# A nanobody against a BamD-like outer membrane lipoprotein

The target is an outer membrane lipoprotein BamD-like domain-containing protein from a Gammaproteobacteria bacterium.

Target sequence: MVKETIKRVRNEDRKAKKLYTSARSLLVTDQYNQSIDLFLNYLDVYPENHYVPDATYWLGRAYAAKGDRHNAKKVFVGFQHDYVLHHKFSNSLYELAIIEHELKEDKRATLLLKSMIKKFPNHNSIIQAKALLKTIQADQVTKDVTKPESKTKLETTVTK

Starting nanobody, numbered sequentially along the chain: QVQLVESGGGLVQAGGSLRLSCAASESTSDIVQTGWFRQAPGPEREFVATIHELFGKTYYRNSVKGRFTISRDNAKNTVYLQMNNMKPEDTAVYYCAASVSFRSRDAGDFSYWGQGTQVTVSS

Predicted starting complex, target first:
Amino acid sequence: MVKETIKRVRNEDRKAKKLYTSARSLLVTDQYNQSIDLFLNYLDVYPENHYVPDATYWLGRAYAAKGDRHNAKKVFVGFQHDYVLHHKFSNSLYELAIIEHELKEDKRATLLLKSMIKKFPNHNSIIQAKALLKTIQADQVTKDVTKPESKTKLETTVTK
Amino acid sequence: QVQLVESGGGLVQAGGSLRLSCAASESTSDIVQTGWFRQAPGPEREFVATIHELFGKTYYRNSVKGRFTISRDNAKNTVYLQMNNMKPEDTAVYYCAASVSFRSRDAGDFSYWGQGTQVTVSS
Repeated sequence: MVKETIKRVRNEDRKAKKLYTSARSLLVTDQYNQSIDLFLNYLDVYPENHYVPDATYWLGRAYAAKGDRHNAKKVFVGFQHDYVLHHKFSNSLYELAIIEHELKEDKRATLLLKSMIKKFPNHNSIIQAKALLKTIQADQVTKDVTKPESKTKLETTVTK
Repeated sequence: QVQLVESGGGLVQAGGSLRLSCAASESTSDIVQTGWFRQAPGPEREFVATIHELFGKTYYRNSVKGRFTISRDNAKNTVYLQMNNMKPEDTAVYYCAASVSFRSRDAGDFSYWGQGTQVTVSS
């Protein structure tokens, strides 16, 4: 009974690993729809397997690579909620910030980038994160400058 | 901040039907699961049904399978629970719940809860 249970658990782990590695290989070869299908199958069938956090992260990357921004956002939000201590947590902040900027959610993108830069200053993508933040901030300054009339109006009403 | 509002509860005779609605106050773009839990007299909320947006699947407690149907109207940000062939053991307060988590149909994995709606099935 114990011997049979151990054998069955090891077989389940082997199947789970094979499914995960297949999903990863499909992503590497730009087969995004097939990769997504396998990651979703893995997460549904093996929800307690130890690759679940990694599979969640890479599912988000696969949706992003496909250009499916709404589903990529959902996956990265869920990943950040569930796996705050995972080594890919910092990567997910950067990836979600890109997605939020593409969705025109620059307030959210700014918060993600500032958090990443503060908490993970030695991250491999830190230069790109700072560059994106600078781009978003420059766009906000340009938008603000196109509305200077409020200040001029206040000054002219004093001379009445 | 998502707020959930249930409606459609009430009194029904055994064998009858009710439809519960759960309206979200705003876009649920971050939500991956929405579903229903219920609480009869006792300490624990039990899973009834969920709809998982990314898996594209619905999940049911075994005791309601074939009798209850969960569905979603994306345009209204509303999830429904159609309860047919109701039994006295279905009597409970029904709660709408939503989660950003992929993993579990456990009540502890749901972050957003409605106030609940009473469903009473008379013999």

All structures and binding effects described here are computed, and none has been measured.

## CDR2 and CDR3 on the target's helices

The first mutant is L54V/F55E, in CDR2 of the nanobody. L54 rests against the target's N71, and F55 covers its L40, L43 and D44. Compared with the starting design, our baseline, the pair is expected to hurt badly, and no reliable pose emerges. A carboxylate beside two leucines and an aspartate is a plausible culprit, though shortening L54 could also matter.

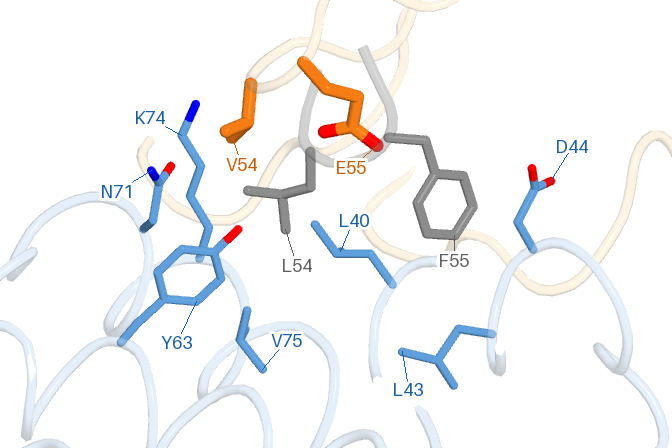
L54V/F55E laid onto the starting pose near target L40, L43, D44 and N71, with old side chains gray, new ones orange and target residues blue. Each close-up shows one of several predicted models, with close polar atoms joined by dashes; the text follows the consensus of the predictions, so the two can differ.

S101Y, in CDR3, replaces a serine that hydrogen-bonds to the target's D82. This mutant is predicted to bind much more weakly, and cannot be placed with confidence. Tyrosine keeps a hydroxyl but carries it much farther out, probably on too bulky a ring for this spot.

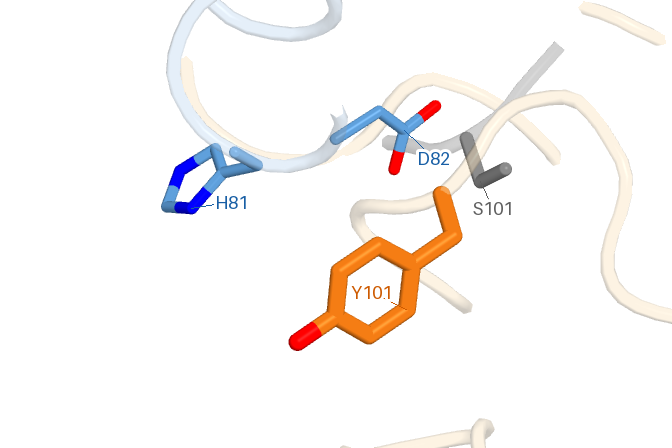
S101Y with target H81 and D82.

V32L lengthens a CDR1 side chain that only grazes the target's K74. The mutation is predicted to be harmless but no improvement. Leucine does make fuller contact with K74, apparently to little benefit, and the baseline keeps valine.

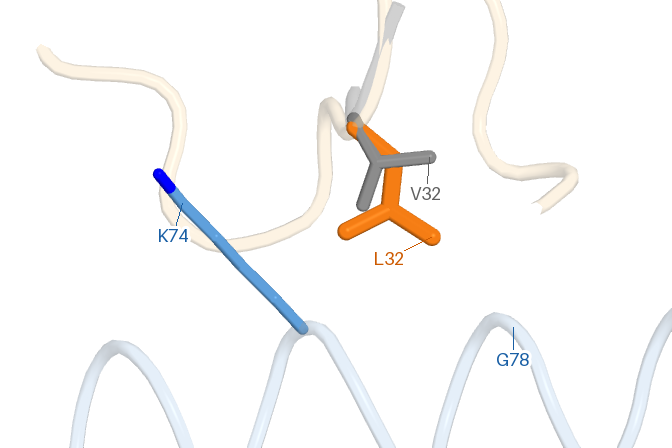
V32L with target K74 and G78.

T34I/F55I pairs a CDR1 position that has no lasting target contact with the phenylalanine over target L40, L43 and D44. The mutant is predicted to bind more tightly and becomes the baseline. I55 stays against L43 and D44 but gives up L40, while I34 still makes no steady contact. A compact hydrophobe may fit the patch better, or I34 may support the loops from within; the credit cannot be divided.

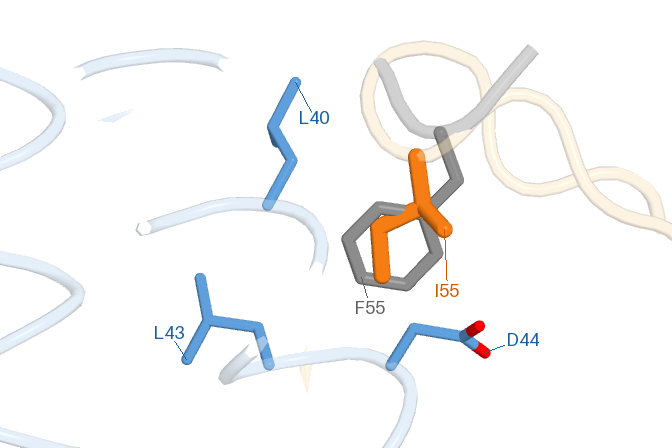
F55I with target L40, L43 and D44.

L54F enlarges a CDR2 leucine that, in this baseline, lies against the target's N71 and K74. The change is computed to be strongly unfavorable, leaving no dependable pose. The space beside these helical residues probably accommodates leucine but not a rigid ring.

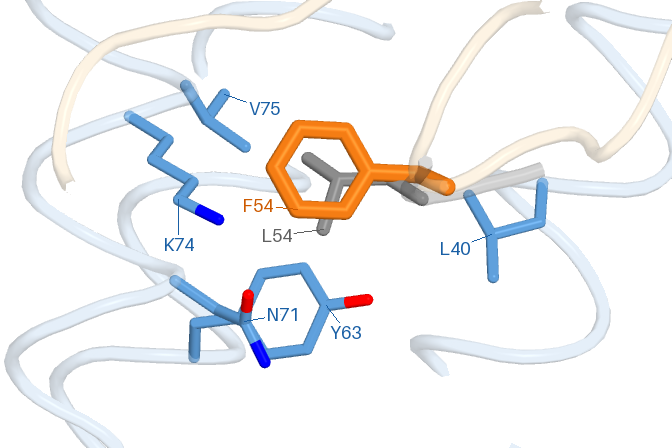
L54F with nearby target residues, including N71, K74 and V75.

## The rim and the contacts with target D44 and D82

In S29A/F110Y, the CDR1 serine brushes the target's H70 and K74, and the CDR3 phenylalanine has no steady partner on the target. Together the mutations are expected to make little difference, and neither is kept. A29 just reaches K74 and Y110 gains no stable contact, so both positions seem peripheral.

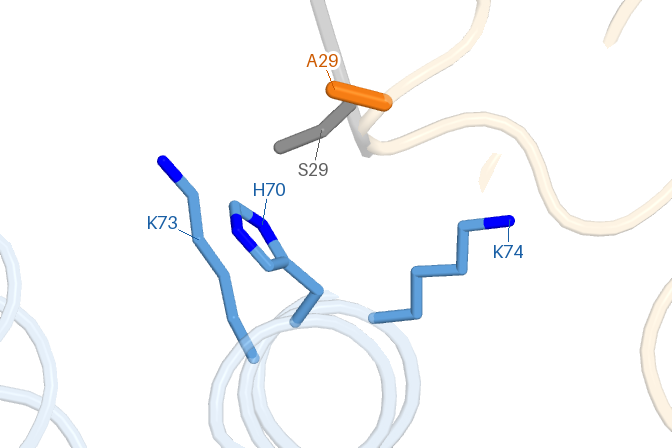
S29A with target H70, K73 and K74.

K57Y replaces the CDR2 lysine that lies against the target's D44 and forms a salt bridge with it. It is predicted to be very harmful, and the model finds no convincing pose. Tyrosine cannot supply the positive charge, and its stiff ring may also fit poorly where a flexible chain lay.

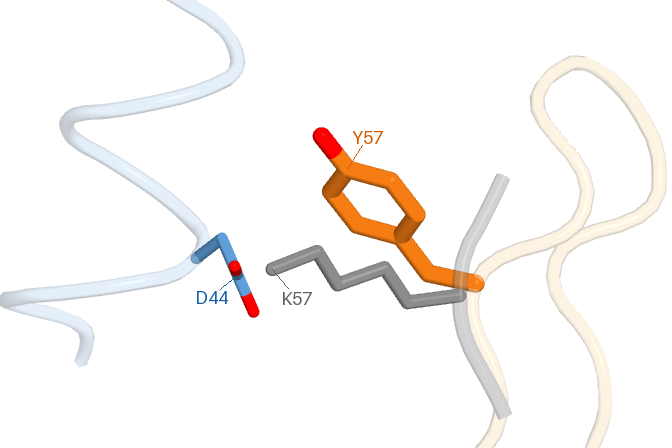
K57Y laid onto the baseline pose beside target D44.

S29L/S101R changes both the serine that skims target H70 and K74 and the one hydrogen-bonded to target D82. Binding is predicted to be far weaker. L29 remains marginal, while R101 contacts H81 and D82 and makes a salt bridge with D82. Elsewhere, the nanobody's I55, F102 and R103 lose their contacts with target L43, V75 and Y83, respectively. As with tyrosine, a large residue at 101 may keep the loops from seating, although L29 cannot be excluded as a cause.

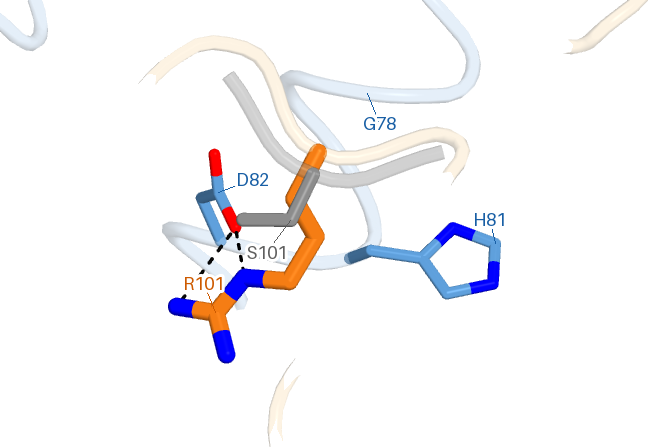
S101R with target G78, H81 and D82.

F102L/R105Y alters two CDR3 residues. F102 sits against the target's L43 and V75, with its backbone hydrogen-bonded to D82, whereas R105 has no persistent contact. This combination is expected to hurt. L102 keeps the backbone bond but touches T56 and G78 in place of L43 and V75, and Y105 finds no steady partner. Losing the ring's hydrophobic contacts is the likelier explanation, though the mutations are not tested separately.

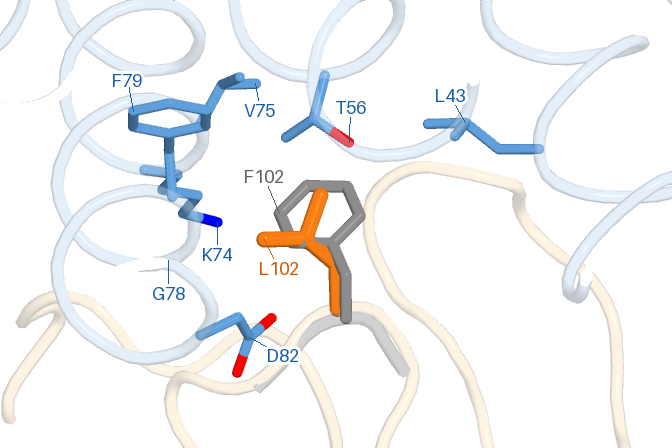
F102L with surrounding target residues, including L43, T56, V75, G78 and D82.

I55Y puts a phenol in place of the CDR2 isoleucine lying against target L43 and D44. The result is computed to be highly unfavorable, with no trustworthy pose. Since phenylalanine docks here in the starting design, the ring alone is unlikely to be the trouble. The added hydroxyl may crowd the patch or be buried without a partner.

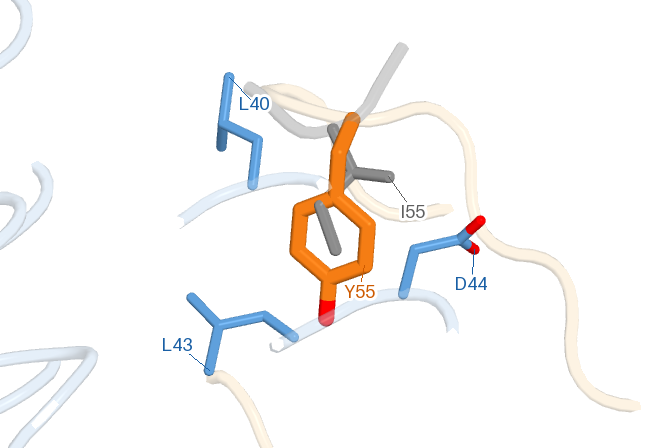
I55Y with target L40, L43 and D44.

## The surface around target V77 and the neighboring loops

D30N neutralizes a CDR1 aspartate that touches the target's V77 and, in this baseline, forms a salt bridge with K73. The mutation is expected to help, and it is carried forward. N30 retains the V77 contact without the salt bridge, so the contacts alone do not explain the gain. Possibly a neutral amide costs less to desolvate beside a valine.

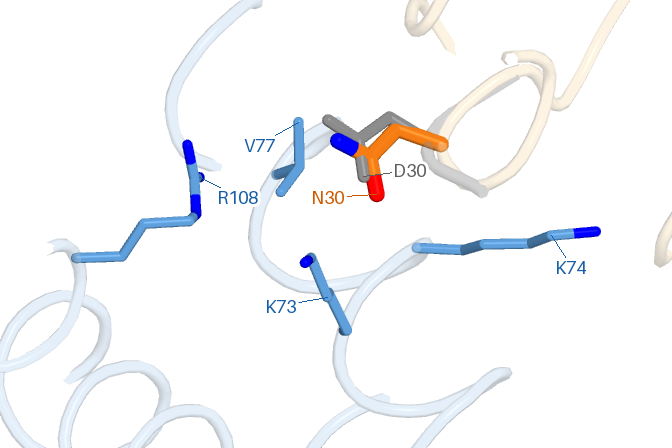
D30N with target K73, K74, V77 and R108.

R103P replaces a CDR3 arginine resting on Y83, in a loop of the target. The mutant is predicted to bind much more weakly. The nanobody adopts a different pose, with P103 against Q80 and H81. Proline removes the long charged side chain and constrains the backbone, either of which could disturb how CDR3 presents its other residues.

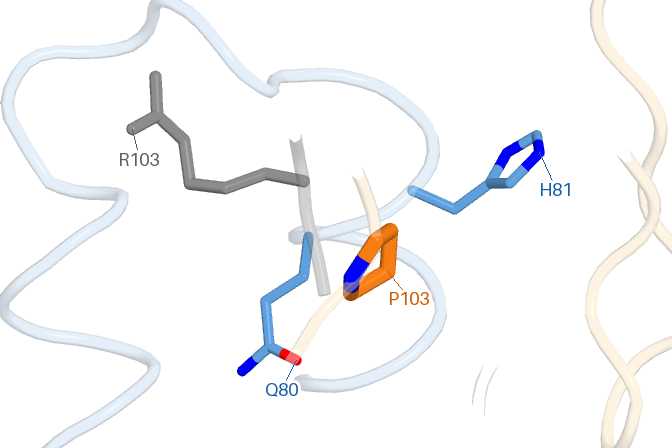
R103P with target Q80 and H81, the old binder laid onto the new pose.

I55F/D109E restores phenylalanine in place of the isoleucine against target L43 and D44, and extends a CDR3 aspartate that lightly touches target H81. The pair is predicted to be harmful. F55 regains L40, but E109 brings its negative charge close to the target's D82, and the nanobody's V32 loses the contact it has with K74 in the baseline. Repulsion could account for this, as could a preference for isoleucine at 55, and this mutant does not distinguish them.

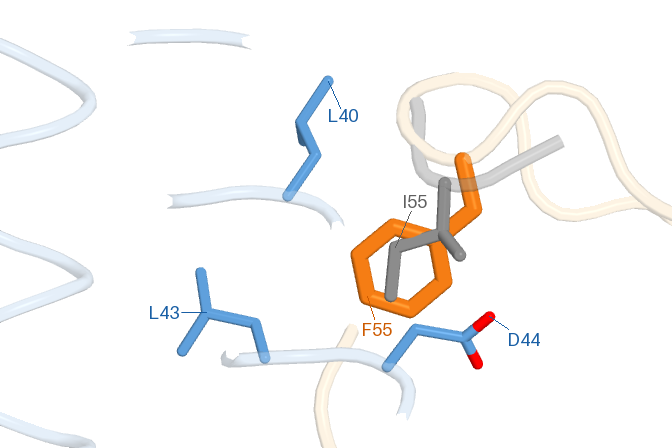
I55F with target L40, L43 and D44.

S104R introduces a long, basic side chain at a CDR3 position where serine has no consistent target contact. It is computed to be favorable and joins the baseline. R104 hydrogen-bonds to the backbone of the target's L43 and D44 and lies against P47. Nearby, the nanobody's F102 gains contact with target L59 while losing its backbone bond to D82. Arginine probably helps by reaching carbonyls near the end of a helix, which are good partners for a guanidinium group.

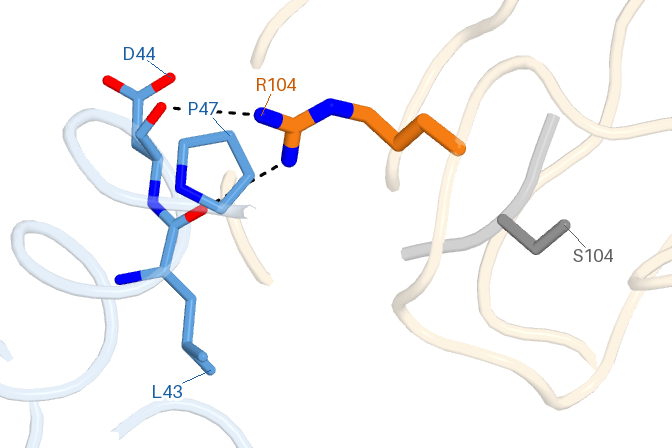
S104R with target L43, D44 and P47.

## CDR1 beside the target's lysines

N30K places a positive charge where the asparagine contacts target V77. This is expected to hurt, so asparagine stays. K30 only skims K74 and V77, and although the nanobody's L54 gains contact with K74, its E53 loses the salt bridge to that lysine. Aspartate and asparagine both sit against V77, which suggests that a short side chain fits best, and lysine may also be repelled by target K73 and K74.

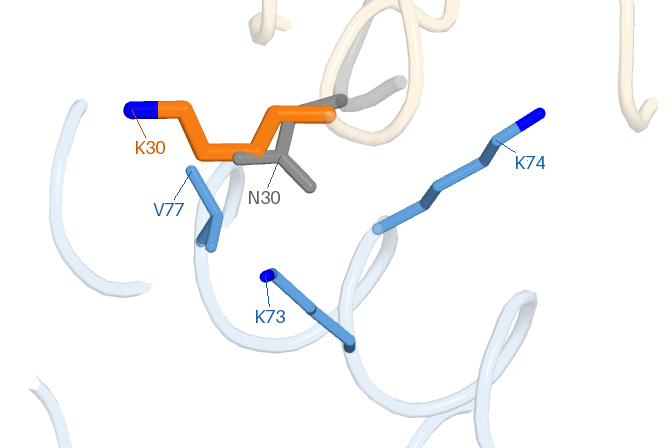
N30K with target K73, K74 and V77.

S29A, now on its own, removes the hydroxyl from the serine in glancing contact with target H70 and K74. The mutation is predicted to be neutral and is not adopted. Alanine keeps only a faint touch on K74, so the hydroxyl seems to contribute little.

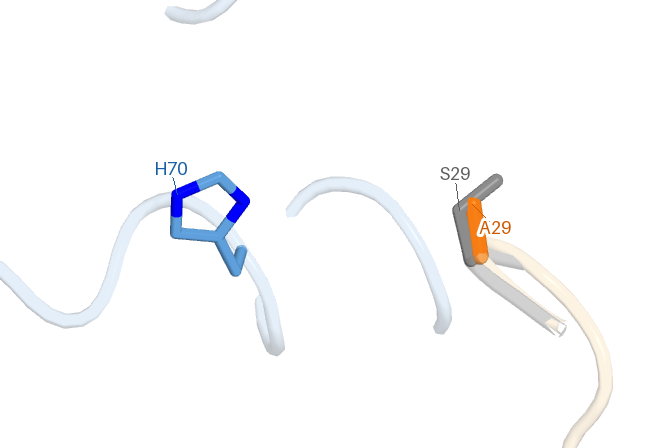
S29A with target H70.

## The whole interface

The best design carries D30N/T34I/F55I/S104R. It is predicted to bind far more tightly than the starting nanobody, with a confidently modelled interface.

Final sequence: QVQLVESGGGLVQAGGSLRLSCAASESTSNIVQIGWFRQAPGPEREFVATIHELIGKTYYRNSVKGRFTISRDNAKNTVYLQMNNMKPEDTAVYYCAASVSFRRRDAGDFSYWGQGTQVTVSS

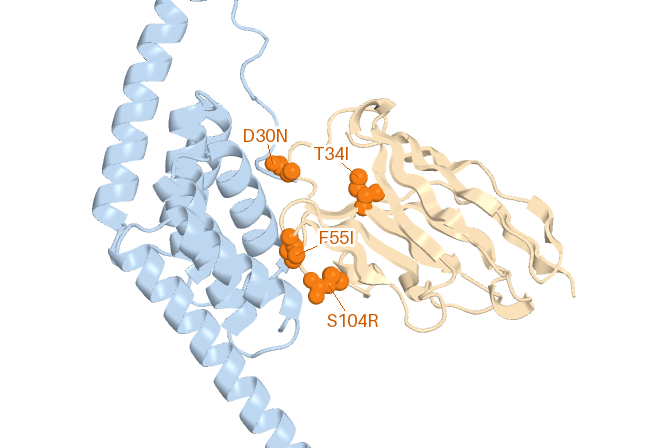
The final complex, with the target pale blue, the nanobody pale orange and side chains that differ from the start as orange spheres.

The predictions favor closely fitted hydrophobic residues on the target's helices: leucine at nanobody position 54 against N71, isoleucine at 55 against L43 and D44, valine at 100 against V77, G78 and H81, and phenylalanine at 102 against L43, L59 and V75. Position 100 is never varied, I55 arrives together with I34, and the case for F102 rests on a double mutant.

Around these, the models favor well-placed polar partners. Target D44 takes a salt bridge from K57 and a hydrogen bond from Y59, while R104 reaches the backbone of L43 and D44. Target D82 takes a hydrogen bond from the small S101 and a salt bridge from R103, and target K74 pairs with E53. Beside target V77, position 30 does best with a short, neutral amide.

The predictions argue against phenylalanine at 54, tyrosine at 55 or 57, bulk at 101, proline at 103 and lysine at 30. Less certainly, they disfavor acidic side chains brought close to target D44 or D82. Modest changes at 29, 32 and 110 appear to matter little, and an added contact or salt bridge is not enough to improve predicted binding when the surrounding fit suffers.